Nanobody mutations against an SCP2 sterol-binding domain

An arginine on a loop, beside a helical patch rich in leucine and methionine, marks this site on the SCP2 sterol-binding domain-containing protein of Aquidulcibacter sp. The structures and binding effects described here all come from computation, not measurement.

Target sequence: MAYRRNTIASVPFASLEWGKALMERLNLNTAYARLAATWQGAVLFQDTETCRFLWLDIYEGKCRDVAAWTSTGDPATRDAPFVFRARTAVWRRLCEGTLHPTTALATRQLKVTGNMLQVMRYAQATVAMVKSAQEVSTSWT

Starting nanobody: QVQLVETGGGLVQPGGSLRLSCTASGFADRYDFYTWYRQAPGKQRELVAVIDTRTNKANYTDSVRGRFTISRDNTKNMVYLQMNSLKPEDTAVYYCNVFGNDSWGQGTQVTVSS

This is the structural model for those sequences.
Amino acid sequence: MAYRRNTIASVPFASLEWGKALMERLNLNTAYARLAATWQGAVLFQDTETCRFLWLDIYEGKCRDVAAWTSTGDPATRDAPFVFRARTAVWRRLCEGTLHPTTALATRQLKVTGNMLQVMRYAQATVAMVKSAQEVSTSWT
Amino acid sequence: QVQLVETGGGLVQPGGSLRLSCTASGFADRYDFYTWYRQAPGKQRELVAVIDTRTNKANYTDSVRGRFTISRDNTKNMVYLQMNSLKPEDTAVYYCNVFGNDSWGQGTQVTVSS
């Protein structure tokens, strides 16, 4: 069990390596592909404590590119109509499966900049993306 | 436990207006987003409007933008949907909710016909 699941080293949450691992998992996630089939728009994840930003080029059920930077980066240069912001502990609970993404959104633990109605319409796609994130071997500093 | 009661539906001619009201009680004040959905016969329930309780910013689906207005009275846990320029395709049962809550009220019927 553990041997098969420990095929790669842990990578820091929201690092470029983490983003590439997520992109790989997400592009293999057929539930996500179906649920996000009509979504057009990049998504930016922000950890407000580590100042890390992870940008995902999401288009019609696929993640086509990723970028990552720290707070010295300018989010405006990565045109992302949707920004999801949370403290490290919230990101960790989402990735460990102890906090459901819909609950996190409903209670502002996961804060959104952008059209919240569209985020709510795609709440199940968000759940599917978080399930892919839970497959990434993640280091928390 | 959130209790939702929708009122204000009725029969109206195309181009007319209606104002829906929603009383949200119980633990509704623990939620940050009030919503309106609608369900036409034979169709899935669709989200039409949302208001953020902290910023009072509202968002709408494209089919109602510019015609419908969601608002709230936070002193009374009341949510409203002002519907103007009504069209036959707006005919549906309308439901209010708070985002993340799995229980529903009975809704209020809106019928737009000539």
């Amino acid at each position: 069990m553990a041997y098969r699941r420990n095929t790669i080293a842990s990578v820091p949450f929201a690092s470029l390596e983490w983003g590439k691992a997520l992109m790989e998992r997400l592009n293999l996630n057929t539930a996500y592909a179906r649920l996000a089939a009509t979504w057009q728009g990049a998504v930016l994840f922000q950890d407000t404590e580590t100042c890390r930003f992870l940008w995902l080029d999401i288009y019609e059920g696929k993640c086509r590119d990723v970028a990552a930077w720290t707070s010295t980066g300018d989010p405006a240069t990565r045109d992302a109509p949707f920004v999801f912001r949370a403290r490290t502990a919230v990101w960790r609970r989402l990735c460990e499966g102890t906090l459901h993404p819909t609950t996190a959104l409903a209670t502002r633990q996961l804060k959104v900049t952008g059209n919240m109605l569209q985020v709510m319409r795609y709440a199940q796609a968000t759940v599917a993306m978080v399930k892919s994130a839970q497959e990434v071997s993640t280091s928390w500093t | 436990q959130v209790q939702l009661v929708e009122t204000g539906g009725g029969l109206v001619q195309p181009g007319g207006s209606l104002r829906l009201s929603c009383t949200a009680s119980g633990f509704a004040d623990r939620y940050d987003f009030y919503t309106w959905y609608r369900q036409a016969p034979g169709k899935q329930r669709e989200l039409v409007a949302v208001i953020d309780t902290r910023t009072n910013k509202a968002n709408y689906t494209d089919s109602v933008r510019g015609r419908f207005t969601i608002s709230r009275d936070n002193t009374k846990n009341m949510v409203y949907l002002q519907m103007n320029s009504l069209k036959p395709e707006d005919t549906a049962v309308y439901y209010c909710n708070v985002f993340g809550n799995d229980s529903w009220g009975q809704g209020t019927q809106v019928t737009v016909s000539s």

Numbering is sequential along each chain, not by an antibody scheme. Every binder residue discussed is numbered below 100, and every target residue above 100.

At the start, the target's Arg108 forms salt bridges with the binder's Asp32 and Asp52, while Phe33, Leu47, Val50 and Phe99 cover the helical patch. Each variant is made from, and compared with, the best design so far, called the incumbent.

Mutating tyrosine 31 to methionine in CDR1 is predicted to weaken binding. The tyrosine only grazes the target's Ala106, whereas methionine settles against Leu105 and Ala106. But the binder shifts, gaining several contacts while Asp32 loses its main-chain hydrogen bond to Ala106 and Phe99 leaves that alanine. The rearrangement may cost more than the new packing returns.

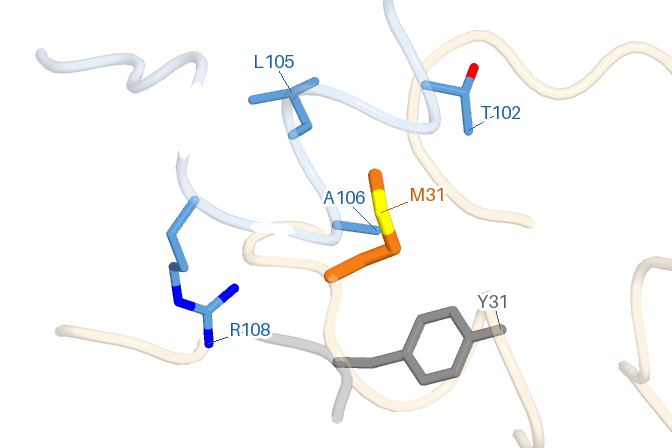
Tyrosine 31 to methionine near Leu105 and Ala106, with the old side chain gray, the new one orange and target residues blue. Here and below, any dashes link polar atoms that lie close in one sampled model; the text follows the consensus of the predictions, so the two can differ.

Aspartate 32 to serine in CDR1, together with phenylalanine 99 to tyrosine in CDR3, is computed to be favorable, and this variant becomes the incumbent. Serine trades the salt bridge for hydrogen bonds to Arg108 and an additional one to the Ala106 backbone. Tyrosine keeps the ring's contacts with Thr102, Leu105, Ala106 and Met120 and also reaches Met116. Either mutation could account for the gain.

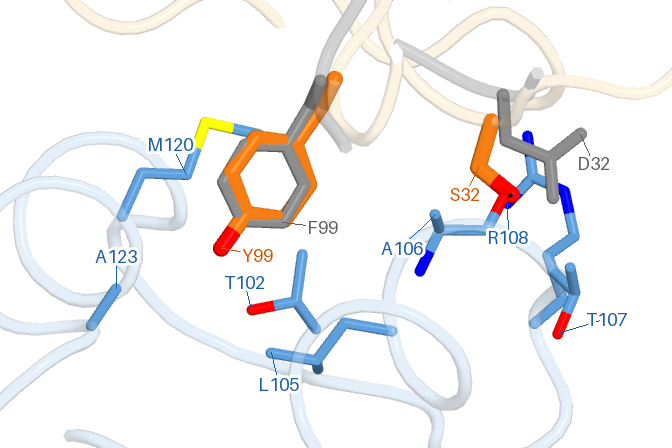
Aspartate 32 to serine and phenylalanine 99 to tyrosine, with Ala106, Arg108 and Met120.

Serine 32 to valine is predicted to weaken binding greatly. Valine rests against Thr107 and Arg108, but all of this position's hydrogen bonds to the target disappear. It has no hydroxyl, and its branching may keep the main chain from approaching properly.

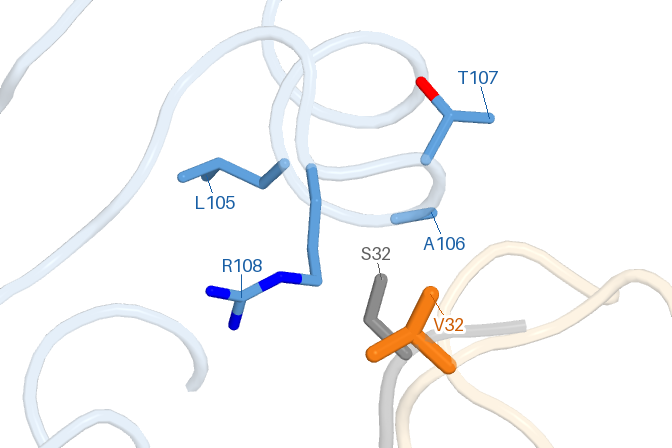
Serine 32 to valine beside Ala106, Thr107 and Arg108.

In CDR2, arginine 54 to glutamate is predicted to strengthen binding and is carried forward. The old side chain held a positive charge close to the target's Arg108. Glutamate still lies against that residue and now forms a salt bridge, so the likely benefit is repulsion turned into attraction.

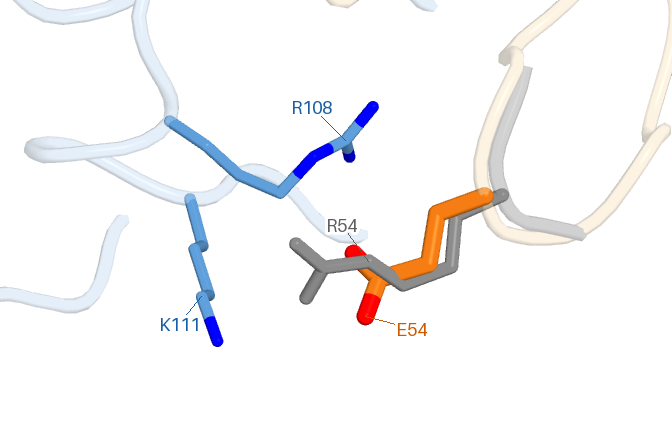
Arginine 54 to glutamate, with Arg108 and Lys111.

Changing aspartate 52 to glutamine, also in CDR2, is computed to be unfavorable. The neutral amide gives up the salt bridge to Arg108 and merely brushes Val112 and Met116. Glu54 loses its bridge too, and Tyr99 leaves Met116. A new hydrogen bond from the Asp29 backbone to Arg108 apparently cannot compensate.

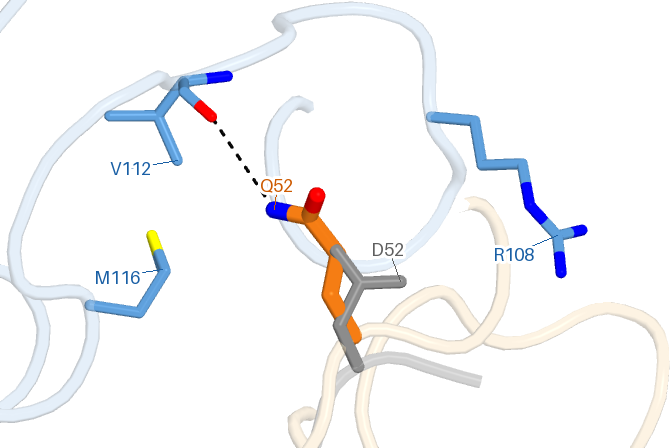
Aspartate 52 to glutamine among Arg108, Val112 and Met116.

A variant combining valine 50 to serine and aspartate 52 to histidine in CDR2 is computed to be strongly unfavorable. No reliable placement on the target emerges. Valine had covered Leu117 and Met120 and aspartate had paired with Arg108, so the mutations plausibly undermine both nonpolar packing and charge pairing.

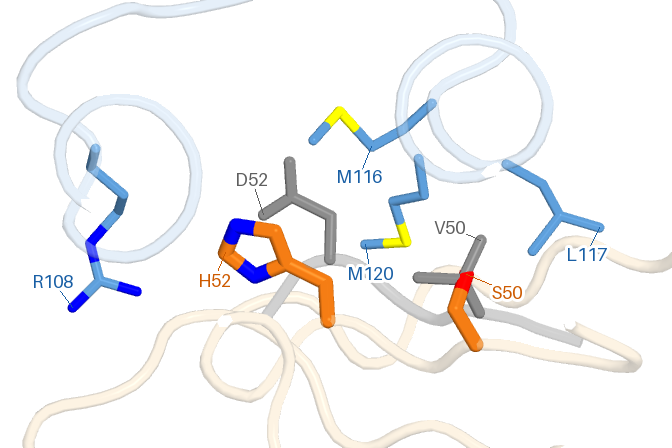
Valine 50 to serine and aspartate 52 to histidine, with Arg108, Leu117 and Met120.

Phenylalanine 33 to isoleucine in CDR1 and threonine 53 to serine in CDR2 are together predicted to weaken binding. Isoleucine keeps Met116 but loses the ring's contact with Met120. Serine gains a hydrogen bond to Arg108, which threonine hardly reached, yet Ser32 loses both of its bonds to Ala106. The losses seem to outweigh the gain.

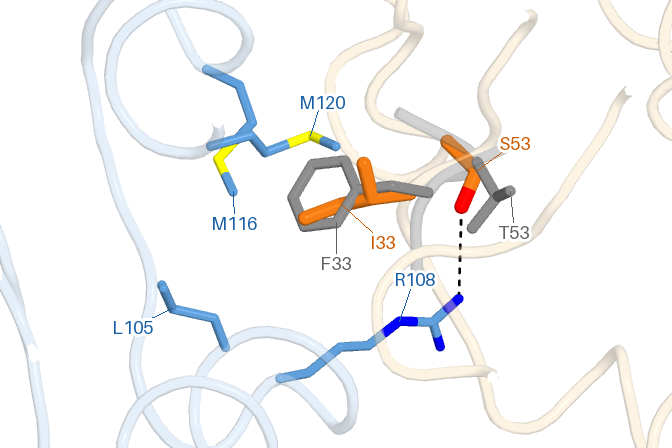
Phenylalanine 33 to isoleucine and threonine 53 to serine, with Arg108, Met116 and Met120.

Serine 32 to lysine is computed to be unfavorable. Lysine retains the main-chain bond to Ala106 and lies along Thr107 and Arg108, but serine's other hydrogen bonds go, and the binder's Thr35 parts from Met120. A positive charge beside the arginine may add to the cost.

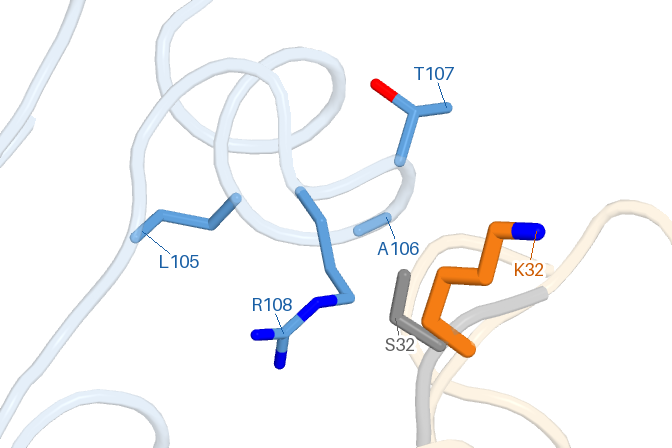
Serine 32 to lysine beside Ala106, Thr107 and Arg108.

Pairing tyrosine 31 to glutamate in CDR1 with asparagine 59 to histidine in CDR2 is predicted to strengthen binding, and both join the incumbent. Position 31 goes from grazing Ala106 to having no stable contact, histidine sits against Asn115 as asparagine did, and Ser32 loses its backbone-to-backbone bond with Ala106. These contacts do not explain the improvement.

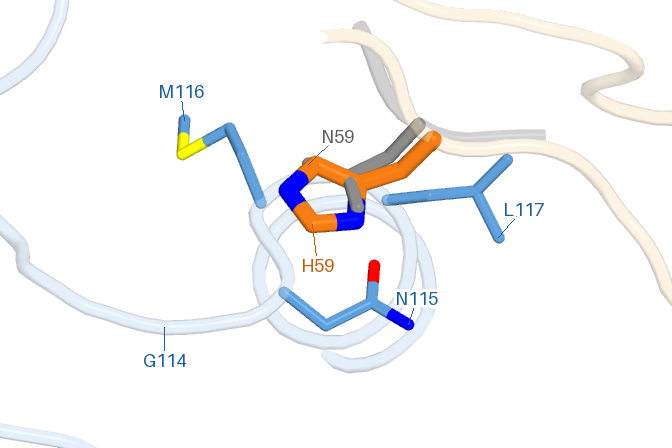
Asparagine 59 to histidine near Gly114, Asn115 and Leu117.

With serine 32 to valine and tyrosine 99 to serine, binding is predicted to weaken sharply. The complex cannot be modelled with confidence. Valine was already costly alone, and a small serine at 99 presumably cannot cover the helical surface that the aromatic ring spanned.

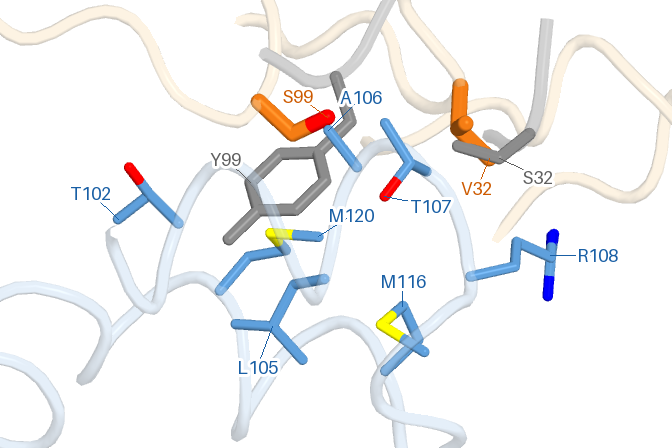
Serine 32 to valine and tyrosine 99 to serine, with Leu105, Ala106, Arg108 and Met120.

Phenylalanine 33 to tryptophan with aspartate 52 to serine is computed to be highly unfavorable. The larger ring reaches Met120 as well as Met116, the only one that Phe33 touches in this incumbent. Serine, however, scarcely meets Arg108, so the salt bridge is gone. Thr53 also loses the hydrogen bond it now makes to that arginine, and Val50 leaves Met116. The missing charge is a likely cause, though tryptophan may contribute.

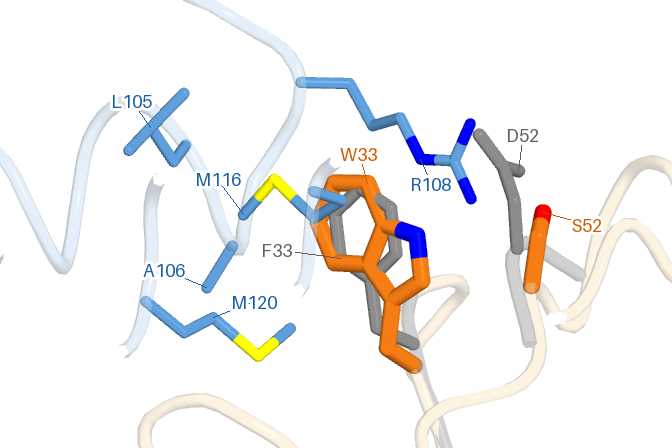
Phenylalanine 33 to tryptophan and aspartate 52 to serine, with Arg108, Met116 and Met120.

On its own, aspartate 52 to lysine is predicted to weaken binding severely, leaving no dependable binding geometry. A positive side chain replaces an acidic partner of Arg108. Repulsion would explain why this costs more than neutral glutamine did.

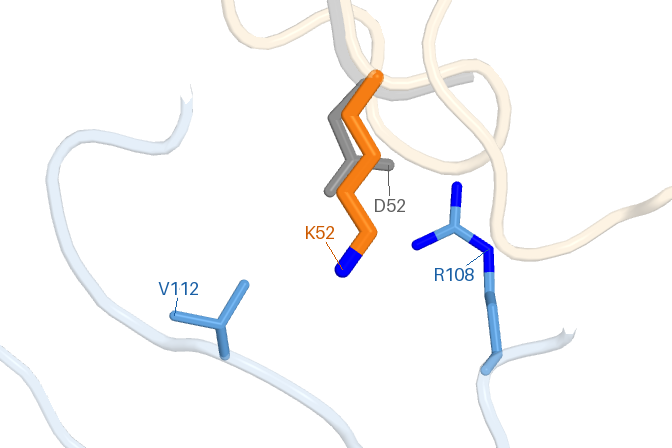
Aspartate 52 to lysine, overlaid on the incumbent's pose, near Arg108 and Val112.

The combination of serine 32 to threonine and tyrosine 99 to tryptophan is computed to be very unfavorable. Threonine keeps only the backbone hydrogen bond to Arg108, while tryptophan holds most of tyrosine's contacts. Both lose Ala106. Phe33 and His59 gain contacts, but Thr35 leaves Met120 and Thr53 loses its bond to Arg108. Although each mutation preserves the general chemistry, the added bulk may fit poorly around Ala106.

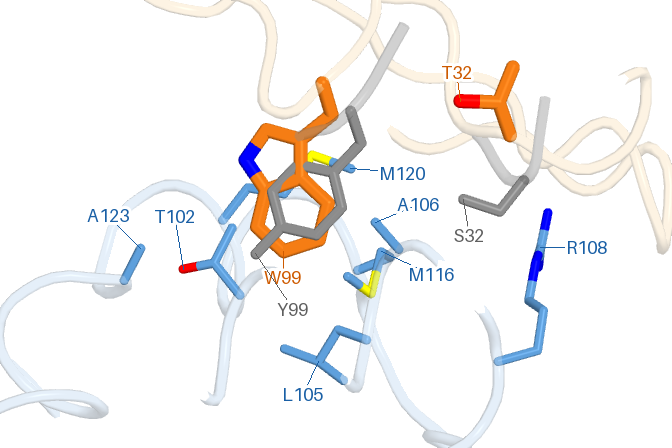
Serine 32 to threonine and tyrosine 99 to tryptophan, with Leu105, Ala106, Arg108 and Met120.

Threonine 35 to aspartate in CDR1, made with threonine 53 to tryptophan in CDR2, is predicted to weaken binding greatly. The binder finds no convincing position. Possible reasons are a charge where Thr35 met the nonpolar Met120, and a bulky ring where Thr53 hydrogen-bonded to Arg108, but their effects cannot be separated.

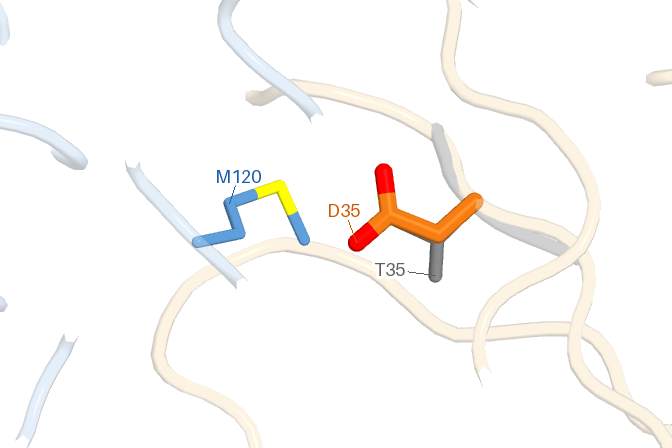
Threonine 35 to aspartate, overlaid on the incumbent's pose, beside Met120.

Mutating phenylalanine 33 to isoleucine and valine 50 to isoleucine is computed to be strongly unfavorable. Both positions keep their partners, Met116 for the first and Met116, Leu117 and Met120 for the second. Elsewhere, Glu54 gains a salt bridge to the target's Lys111, while Thr35 loses Met120 and Thr53 its bond to Arg108. The altered shapes may disturb their neighbors, but the contacts only partly explain so large an effect.

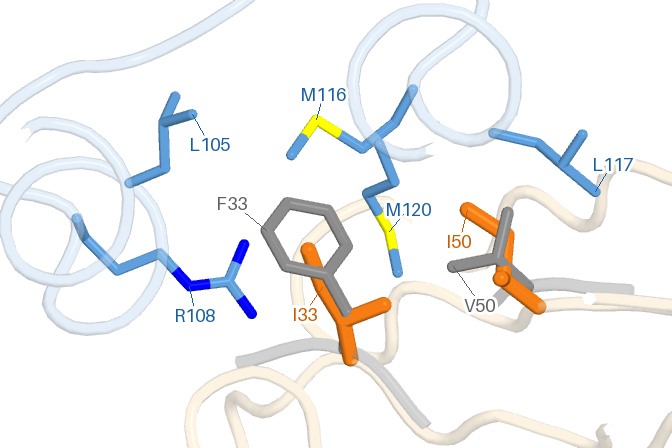
Phenylalanine 33 to isoleucine and valine 50 to isoleucine, with Met116, Leu117 and Met120.

The best design carries tyrosine 31 to glutamate, aspartate 32 to serine, arginine 54 to glutamate, asparagine 59 to histidine and phenylalanine 99 to tyrosine. Together they are computed to be far more favorable than the start, with a confidently modelled interface.

Final nanobody: QVQLVETGGGLVQPGGSLRLSCTASGFADRESFYTWYRQAPGKQRELVAVIDTETNKAHYTDSVRGRFTISRDNTKNMVYLQMNSLKPEDTAVYYCNVYGNDSWGQGTQVTVSS

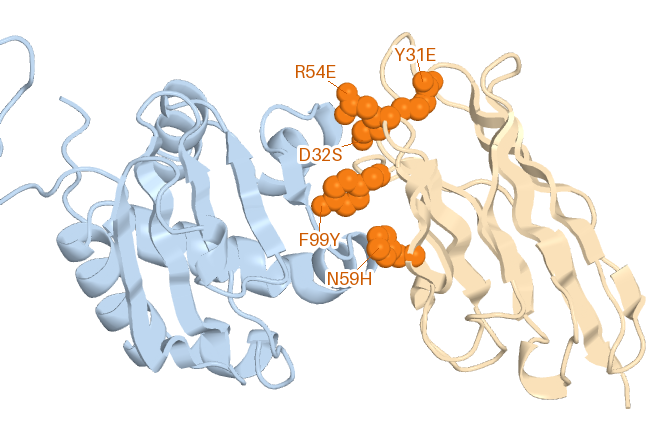
The final complex, with the target pale blue, the binder pale orange and side chains that differ from the start as orange spheres.

The predictions favor a binder that surrounds the target's Arg108 with acids and small hydrogen-bonding residues: aspartate at 52, glutamate at 54, threonine at 53 and serine at 32, which also bonds to the Ala106 backbone. Single mutations support the choices at 32, 52 and 54. They argue against positive charge at any of those positions, against glutamine at 52 and against valine at 32.

On the helical patch, the predictions favor uncharged side chains of the right shape. Tyr99 spans Thr102, Leu105, Ala106 and both methionines, while Phe33, Thr35, Leu47 and Val50 share Met116, Leu117 and Met120. At the edge, His59 meets Asn115 and framework Thr61 hydrogen-bonds to Arg121. Variants with tryptophan or serine at 99, isoleucine or tryptophan at 33, serine or isoleucine at 50, or aspartate at 35 all fare worse, though each includes a second mutation. An extra contact is generally not expected to help if it loosens the hold on Arg108.